# Reading an antibody interface on an integron gene cassette protein

The target is an integron gene cassette protein from bacteria, and the binder is an antibody Fv with a heavy chain (HC) and a light chain (LC). Structures and binding effects alike are computed by a model, not measured at the bench, so whether any of these designs really binds is unknown.

Target sequence: MPQVLILDSTGGALTARNLKDTLETALHTIVAKELGTSDILLDPSKVGVVTIPCSMNYFEAGPTSQICIMVFAHWSQEREDNLESVRVPQIAAGVREILPEDICGGVFVRLAPGGFAKF

Starting design, heavy then light chain: VH: QVQLVQSGGGVVQPRRSLRLSCAASGFTGIFQRDHWVRQAPGKGLEWVAVIKLILDLIYYADSVKGRFTVSRDNSKNTLYLQMNSLRAEDTSVYYCARLSHIYDPSTRRVKTKTTWGQGTLVTVSS VL: QPVLTQPPSASGSPGQRVTISCSGSSSDDGGKSYNWYQQLPGTAPKLLIYSNKKRPSGVPDRFSGSKSGTSASLAISGLQSEDEAVYYCAAYERGLRTIVVFGGGTKLTVL

A model of the two together, with the target as the first chain:
Amino acid sequence: MPQVLILDSTGGALTARNLKDTLETALHTIVAKELGTSDILLDPSKVGVVTIPCSMNYFEAGPTSQICIMVFAHWSQEREDNLESVRVPQIAAGVREILPEDICGGVFVRLAPGGFAKF
Amino acid sequence: QVQLVQSGGGVVQPRRSLRLSCAASGFTGIFQRDHWVRQAPGKGLEWVAVIKLILDLIYYADSVKGRFTVSRDNSKNTLYLQMNSLRAEDTSVYYCARLSHIYDPSTRRVKTKTTWGQGTLVTVSS
Amino acid sequence: QPVLTQPPSASGSPGQRVTISCSGSSSDDGGKSYNWYQQLPGTAPKLLIYSNKKRPSGVPDRFSGSKSGTSASLAISGLQSEDEAVYYCAAYERGLRTIVVFGGGTKLTVL
């Protein structure tokens, strides 16, 4: 179950410009597509997406980045084989299509063993 | 590199139909948008339609809405414009254009590029 | 239908700087991005500027773009005879609707 955190240091501009819901909806589809494997078809509804307001964003290269997208997913060899060369760039391309040019940022994908349980 | 090669077009009578094709090569991503743009003889550019693969969004200019349909065949990497109920004012050179987001591994940045097809003349005459 | 207004013509001498304006409606200024296209006679348009101020690879840095509110501007410095063309601005909206509007074009003459 991939989880996506949108770390938003735009000062509320995503909401004010009507971009937040579009970006969140798009990331369900983008991440499900790019982290799918031959064994697992990811349903977009199985990707969690949440936006977290931040006062500063230092994840990429200091305070000039306004959006940092963190993707957490289970590790698999198929995902790792082309993570940096294909999957991360394609997620970034999808985000670039959604966001206006004056909103910049980066995408990080972290693969690890993990678990999930409802309560 | 993306190249767009157009086909179709020609002379047709009013109220008839035509389908234009726009074949892409060099495409590898799925997060791009494709446009149809037309230019009447001696006139400026007029946007016709867009198709975005993200969320399957398609939009049309009011002048063509209900008469024109955009589609894609991803297996052939080809964009189509189906033009029905053609009118004299639809006479134009029709261009397809693709806006692509291309990753540069040397800079680790996504850059946006637009590629145009060569244009296809459609003449609607009575 | 939204309208983008450009001067119908502009002129300049070689080596000079020329600016082409593009004015939109004042009612929707926060969500629009602007592209600029060059069209030489008998050819398809060529993208010069995207996202207000970015240049594609192969476009010289003497072409620059800017945005202020609902207005956009294309500047051409070091004017050359091969810059003689028609220049179009285009505006597109962000969000779920990606509607594109072209300006009427500006015919640039190099004296």

Residues are numbered sequentially along each chain, not by an antibody numbering scheme.

The starting design sits across target helices and the loop that follows one of them. Its most crowded spot is the target's acidic E97, which meets three heavy-chain residues: R33 in CDR-H1, K52 in CDR-H2 and H101 in CDR-H3. R33 and K52 form salt bridges there, and H101 forms a hydrogen bond. Nearby, HC F31 lies over the target's I30, E34, Q90 and G94, while HC I54 fits among A26, I30 and I98. HC V110 covers A92, A93 and R96. The light chain works at the loop, with S51 and K54 at the target's E101 and R94 against P100. Each variant below is compared with the incumbent, the best design so far.

## 1. HC H101D

Q: What happens when H101, in the third heavy-chain loop, becomes aspartate?

A: The variant ranks far worse, so the starting design remains the incumbent. In the incumbent, H101 touches the target's A93, R96 and E97, and it hydrogen-bonds to E97. With D101, the model no longer places the interface with confidence, so there are no new contacts to read reliably. A likely reason is charge: aspartate brings a second negative group to a site where the target already presents E97.

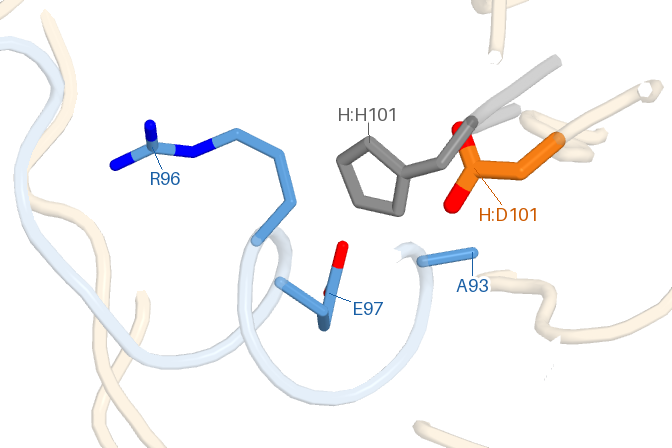
HC H101D near the target's A93, R96 and E97, with the old side chain in gray, the new one in orange and the target residues in blue. These views use one predicted model apiece and draw its polar contacts as dashes; the text counts only contacts that most of the models share.

## 2. HC I30S

Q: Can I30, in CDR-H1, be exchanged for the small, polar serine?

A: Yes, with a predicted gain: the variant becomes the incumbent, now carrying S30. The isoleucine rests against the target's K33 and makes no polar contact. The serine still touches K33, while its side chain hydrogen-bonds to the target's E34 and its backbone to Q90. The surroundings here are charged and polar, so a small hydroxyl-bearing residue plausibly suits them better than a greasy one.

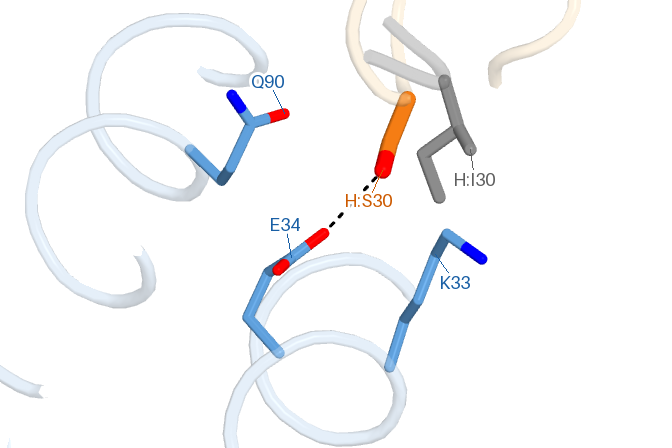
HC I30S beside the target's K33, E34 and Q90.

## 3. LC R94S

Q: In the third light-chain loop, what does replacing R94 with serine do?

A: Predicted affinity increases, and the substitution is carried forward alongside HC I30S. The arginine touches the target's P100 and forms a salt bridge with D102, but it also lies close to the target's positively charged R17. S94 keeps the contact with P100 and gives up the salt bridge. Elsewhere, HC L55 now reaches T29, HC T112 hydrogen-bonds to E101, and LC K54 forms a salt bridge with E101. Relief from the like charge at R17 may outweigh the lost bridge, though the changes elsewhere could contribute too.

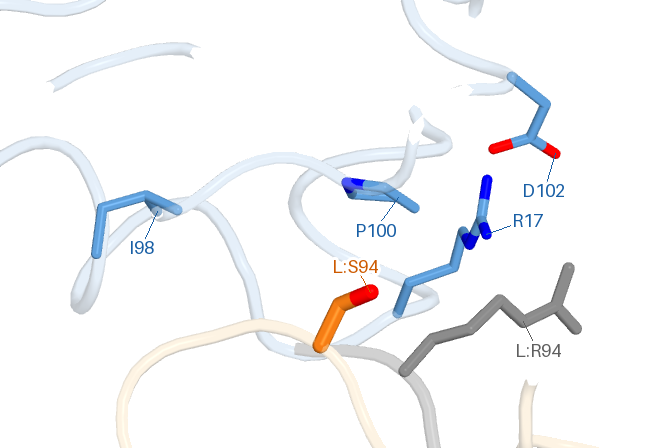
LC R94S with the target's R17, I98, P100 and D102.

## 4. HC R33N

Q: Would asparagine, shorter and uncharged, serve in place of R33 in CDR-H1?

A: This one is computed to be unfavorable, and the incumbent keeps its arginine. R33 lies against the target's E97 and forms a salt bridge with it. N33 retains only a hydrogen bond to the same residue. The hydrogen bond between HC T112 and the target's E101 also disappears. The simplest inference is that a neutral side chain does not make up for the lost charge pairing with E97.

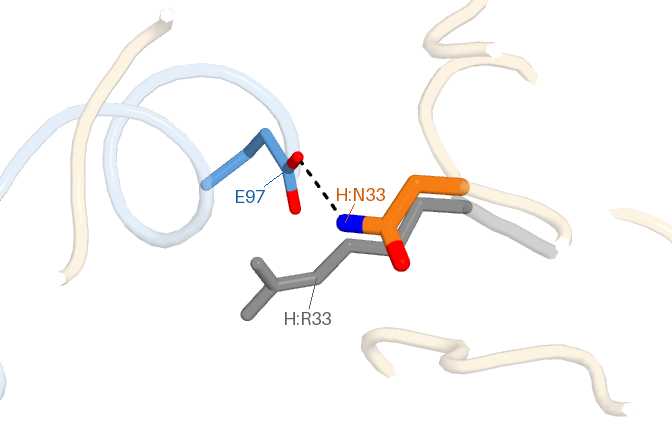
HC R33N facing the target's E97.

## 5. HC F31Y

Q: F31 is an aromatic residue in CDR-H1. What does adding a hydroxyl, by changing it to tyrosine, do?

A: The variant ranks better and becomes the incumbent, joining HC I30S and LC R94S. The phenylalanine covers the target's I30, K33, E34, Q90, A93 and G94. The tyrosine keeps all of those contacts except K33 and adds a hydrogen bond to E34. There are costs: HC S30 loses its hydrogen bonds to E34 and Q90 as previously modelled, and LC K54 loses its salt bridge with E101. Tyrosine plausibly helps by keeping the aromatic surface while giving the acidic E34 a polar partner.

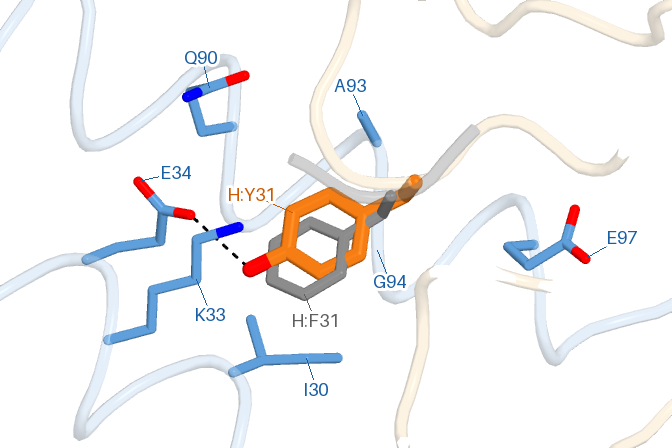
HC F31Y over the target's I30, K33, E34, Q90, A93, G94 and E97.

## 6. HC H101Y

Q: Back at H101 in CDR-H3, does a larger aromatic side chain fit?

A: A large predicted loss follows, and the incumbent stands. Y101 still touches the target's A93, R96 and E97, but the histidine's hydrogen bond to E97 is gone. The surroundings shift as well. HC K52 loses its salt bridge with E97, HC L55 leaves T29, and LC K54 leaves E101. In partial exchange, HC R33 hydrogen-bonds to the backbone of E97, and HC I54 reaches A26 and G94. The bulkier tyrosine may be disturbing its neighbors, since the damage extends well beyond position 101.

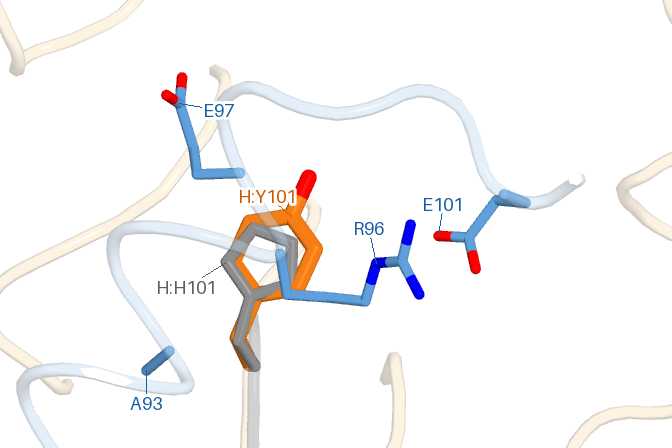
HC H101Y near the target's A93, R96, E97 and E101.

## 7. HC L99Y

Q: Does it matter if L99, near the beginning of CDR-H3, becomes tyrosine?

A: Hardly at all: the variant ranks level with the incumbent, which is retained. L99 makes only marginal contact with the target's E97, and Y99 makes no consistent contact with the target. With so little at stake on either side of the exchange, a flat result is unsurprising. Tyrosine is often useful in antibody loops, but here it finds nothing on the target to hold.

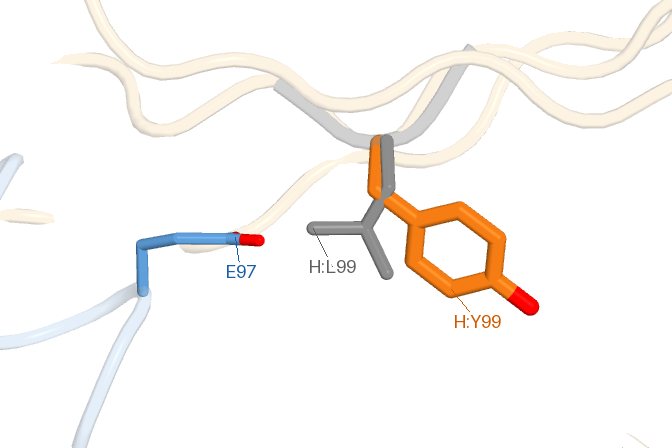
HC L99Y and the target's E97.

## 8. HC Y31V

Q: Y31 now sits in CDR-H1. Could the smaller, purely hydrophobic valine take its place?

A: Predicted affinity decreases, so Y31 stays in the incumbent. The tyrosine spans the target's I30, E34, Q90, A93 and G94 and hydrogen-bonds to E34. V31 keeps A93 and G94 and picks up E97, but it no longer reaches I30, E34 or Q90. Valine is hydrophobic, yet it has neither the aromatic breadth nor the hydroxyl of tyrosine, and either shortfall could explain the drop.

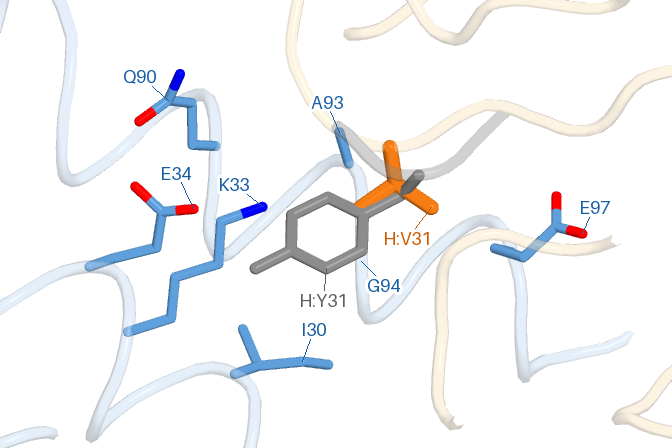
HC Y31V with the target's I30, K33, E34, Q90, A93, G94 and E97.

## 9. HC S30R

Q: With the acidic E34 nearby, what does a positively charged arginine do at position 30 of CDR-H1?

A: The variant is computed to be neutral, and the incumbent keeps S30. The serine holds a hydrogen bond to the target's Q90. R30 trades it for contacts with K33 and E34, including a salt bridge with E34. That sounds like an improvement, but the arginine also sits against the positively charged K33. The attraction and the repulsion may roughly cancel.

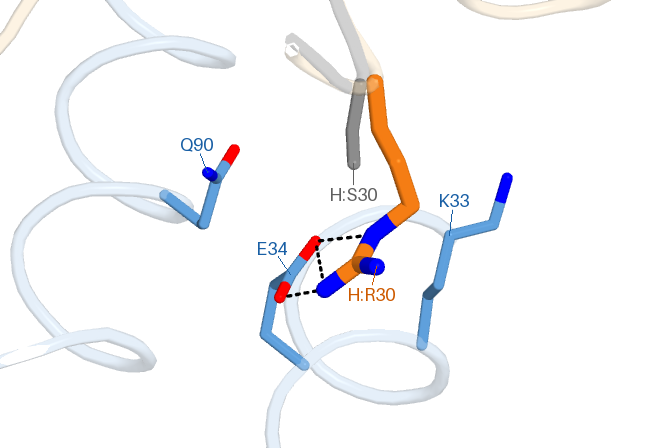
HC S30R near the target's K33, E34 and Q90.

## 10. HC Y103T

Q: In CDR-H3, can threonine replace the aromatic Y103?

A: It ranks worse, and the incumbent is unchanged. Y103 lies against the target's P89. T103 still touches P89 and even hydrogen-bonds to its backbone. Other contacts are reshuffled: HC I54 gains G94 and E97, and LC K54 swaps its hydrogen bond to the backbone of E101 for a salt bridge. HC T112 loses its hydrogen bond to E101, and LC Y50 loses its contact there. An aromatic ring offers proline a broader surface than threonine can, which may be why the extra hydrogen bond does not compensate.

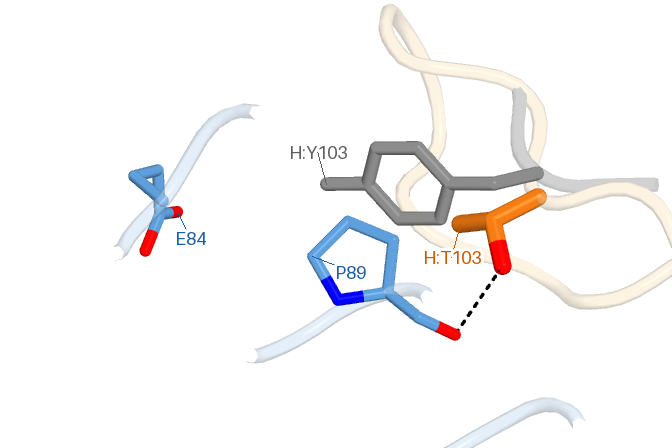
HC Y103T by the target's E84 and P89.

## 11. HC R33S

Q: What if R33, in CDR-H1, is cut back to serine?

A: A predicted loss, leaving the incumbent as it is. The arginine's salt bridge with the target's E97 vanishes, and S33 has only a marginal contact with that residue. HC K52 also loses its close contact with E97, HC S30 its hydrogen bond to Q90, and LC K54 its contact with E101. As with asparagine at this position, a short neutral side chain appears unable to replace the positive charge facing E97.

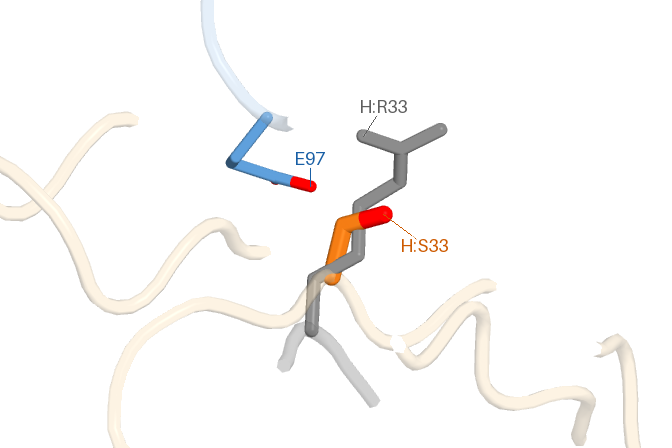
HC R33S facing the target's E97.

## 12. LC K54L

Q: Does LC K54, in the second light-chain loop, need its charge?

A: Apparently not, since the variant ranks about the same and the incumbent is kept. K54 touches the target's E101 and hydrogen-bonds to its backbone. L54 has no such hydrogen bond and only grazes E101. A lysine near an acidic residue looks valuable on paper, yet the model registers little cost in losing it. The contacts alone do not show why.

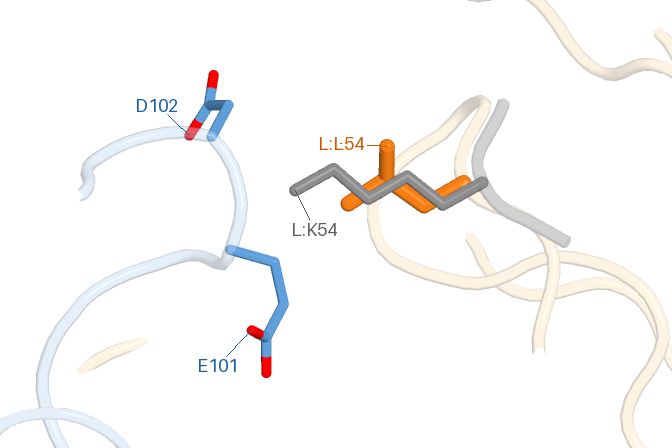
LC K54L near the target's E101 and D102.

## 13. LC S94A

Q: S94 sits in CDR-L3. Does its hydroxyl contribute anything?

A: Little, by this computation: alanine gives no meaningful change, and S94 remains in the incumbent. Both side chains rest against the target's P100, and the serine has no hydrogen bond to the target to lose. The even result fits a site where a small residue is enough and the hydroxyl is optional.

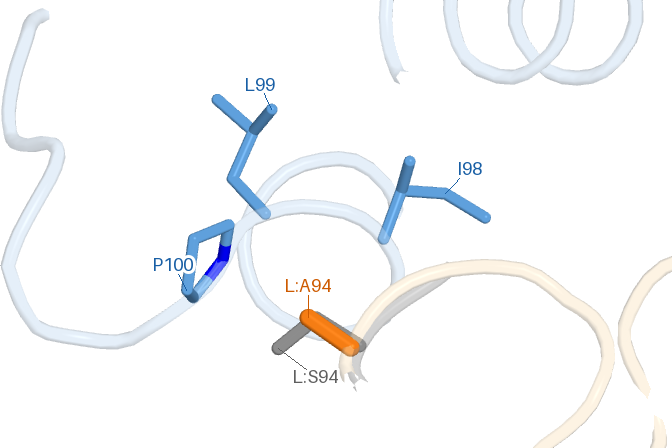
LC S94A beside the target's I98, L99 and P100.

## 14. HC T112I

Q: Late in CDR-H3, what does isoleucine do in place of T112?

A: Predicted affinity holds steady, and the incumbent keeps its threonine. T112 hydrogen-bonds to the target's E101, whereas I112 has no lasting contact with the target. Around it, HC K52 gains a hydrogen bond to the backbone of E97, HC I54 reaches E97, and HC V110 reaches P89. Against that, HC R33 loses its close contact with E97, HC L55 leaves T29, and HC V110 leaves A92. These gains and losses may offset one another, so the T112 hydrogen bond does not look essential.

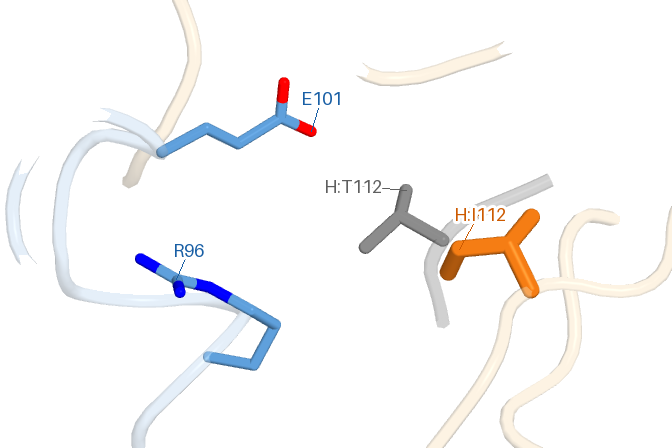
HC T112I near the target's R96 and E101.

## 15. HC K52D

Q: What follows from reversing the charge of K52, in CDR-H2?

A: The variant ranks far worse, and the incumbent holds. K52 lies against the target's E97 and forms a salt bridge with it. D52 instead places a negative charge near that negative residue. HC T112 loses its hydrogen bond to E101, LC G95 loses a backbone-to-backbone hydrogen bond with I98, and HC L55 moves from T29 to I98. Turning an attraction into a repulsion is the most direct explanation for so large a drop.

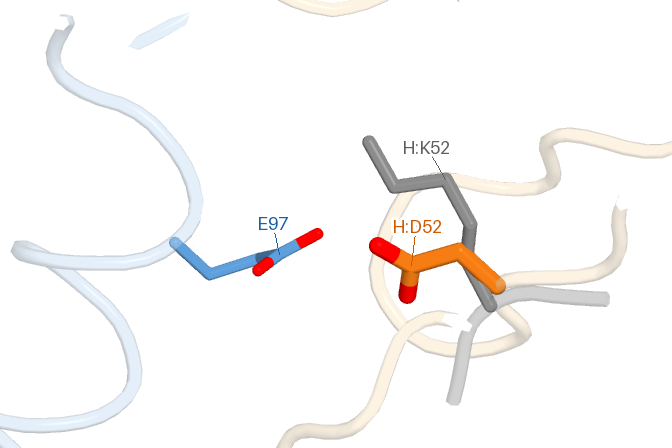
HC K52D facing the target's E97.

## 16. HC Y31S

Q: Is a small polar residue enough at position 31 of CDR-H1?

A: No; the substitution is computed to be unfavorable, and Y31 stays. The tyrosine's contacts with the target's I30, E34, Q90, A93 and G94 all go, along with its hydrogen bond to E34, and S31 makes no stable contact of its own. HC S30 and HC T112 lose their hydrogen bonds to Q90 and E101. HC I54 leaves I30 but gains G94 and E97. Serine is probably just too small to cover the surface that tyrosine does.

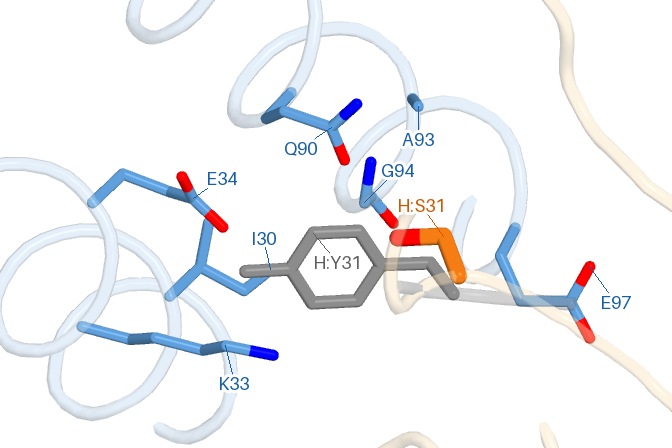
HC Y31S with the target's I30, K33, E34, Q90, A93, G94 and E97.

## 17. HC H101Q

Q: Can glutamine, polar and uncharged, stand in for H101 in CDR-H3?

A: The variant ranks worse, so the incumbent is retained. This is puzzling locally, because Q101 keeps the contacts with the target's A93, R96 and E97, and the hydrogen bond to E97 too. The recorded losses lie elsewhere: HC L55 leaves T29, HC T112 loses its hydrogen bond to E101, and LC K54 leaves E101. The contacts at position 101 do not explain the result.

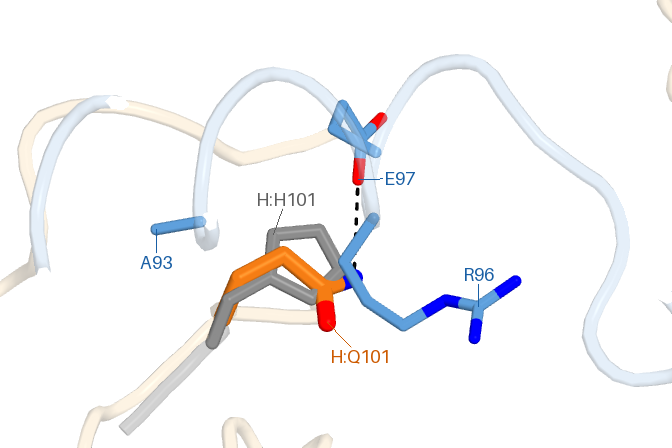
HC H101Q near the target's A93, R96 and E97.

## The final design

The best design overall carries HC I30S, HC F31Y and LC R94S, and it ranks far better than the starting design. Its interface is modelled with confidence.

Final design, heavy then light chain: VH: QVQLVQSGGGVVQPRRSLRLSCAASGFTGSYQRDHWVRQAPGKGLEWVAVIKLILDLIYYADSVKGRFTVSRDNSKNTLYLQMNSLRAEDTSVYYCARLSHIYDPSTRRVKTKTTWGQGTLVTVSS VL: QPVLTQPPSASGSPGQRVTISCSGSSSDDGGKSYNWYQQLPGTAPKLLIYSNKKRPSGVPDRFSGSKSGTSASLAISGLQSEDEAVYYCAAYESGLRTIVVFGGGTKLTVL

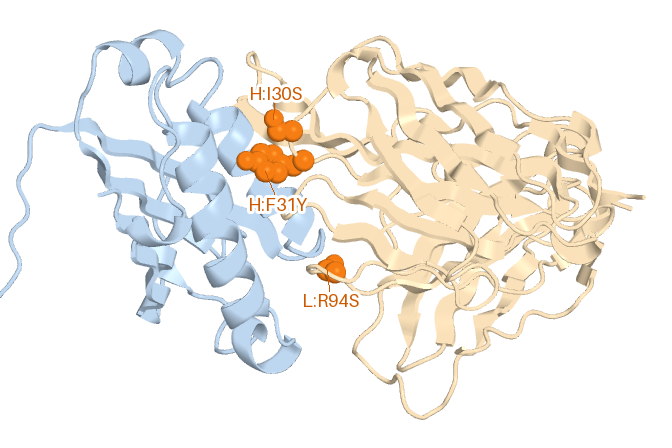
The whole final complex, with the target in pale blue, the binder in pale orange and the side chains that differ from the start shown as orange spheres.

## What this target wants from a binder

The predictions favor positive charge around the target's E97. HC R33 should stay arginine, as both neutral replacements tried there rank worse, and HC K52 should not become acidic. HC H101 is best left as histidine: aspartate, tyrosine and glutamine all lose, although glutamine's loss has no clear local cause.

Over the target's I30, E34, Q90, A93 and G94, the predictions favor a broad aromatic side chain with a hydroxyl. At HC position 31, tyrosine ranks above phenylalanine, valine and serine. Next to it, HC position 30 favors a polar residue over isoleucine, with serine and arginine about equal. HC Y103 is preferred to threonine against P89.

At the target's P100, a small LC residue at position 94 is enough. Serine and alanine rank alike, and serine ranks above arginine, which sits close to the target's R17.

Other positions are more forgiving. HC L99, HC T112 and LC K54 each tolerate the one substitution tried, so they look like places to vary for other reasons. The main things to avoid are negative charge near E97, small side chains at HC position 31, and the assumption that an added hydrogen bond or salt bridge guarantees a gain: HC Y103T and HC S30R each add one without ranking better.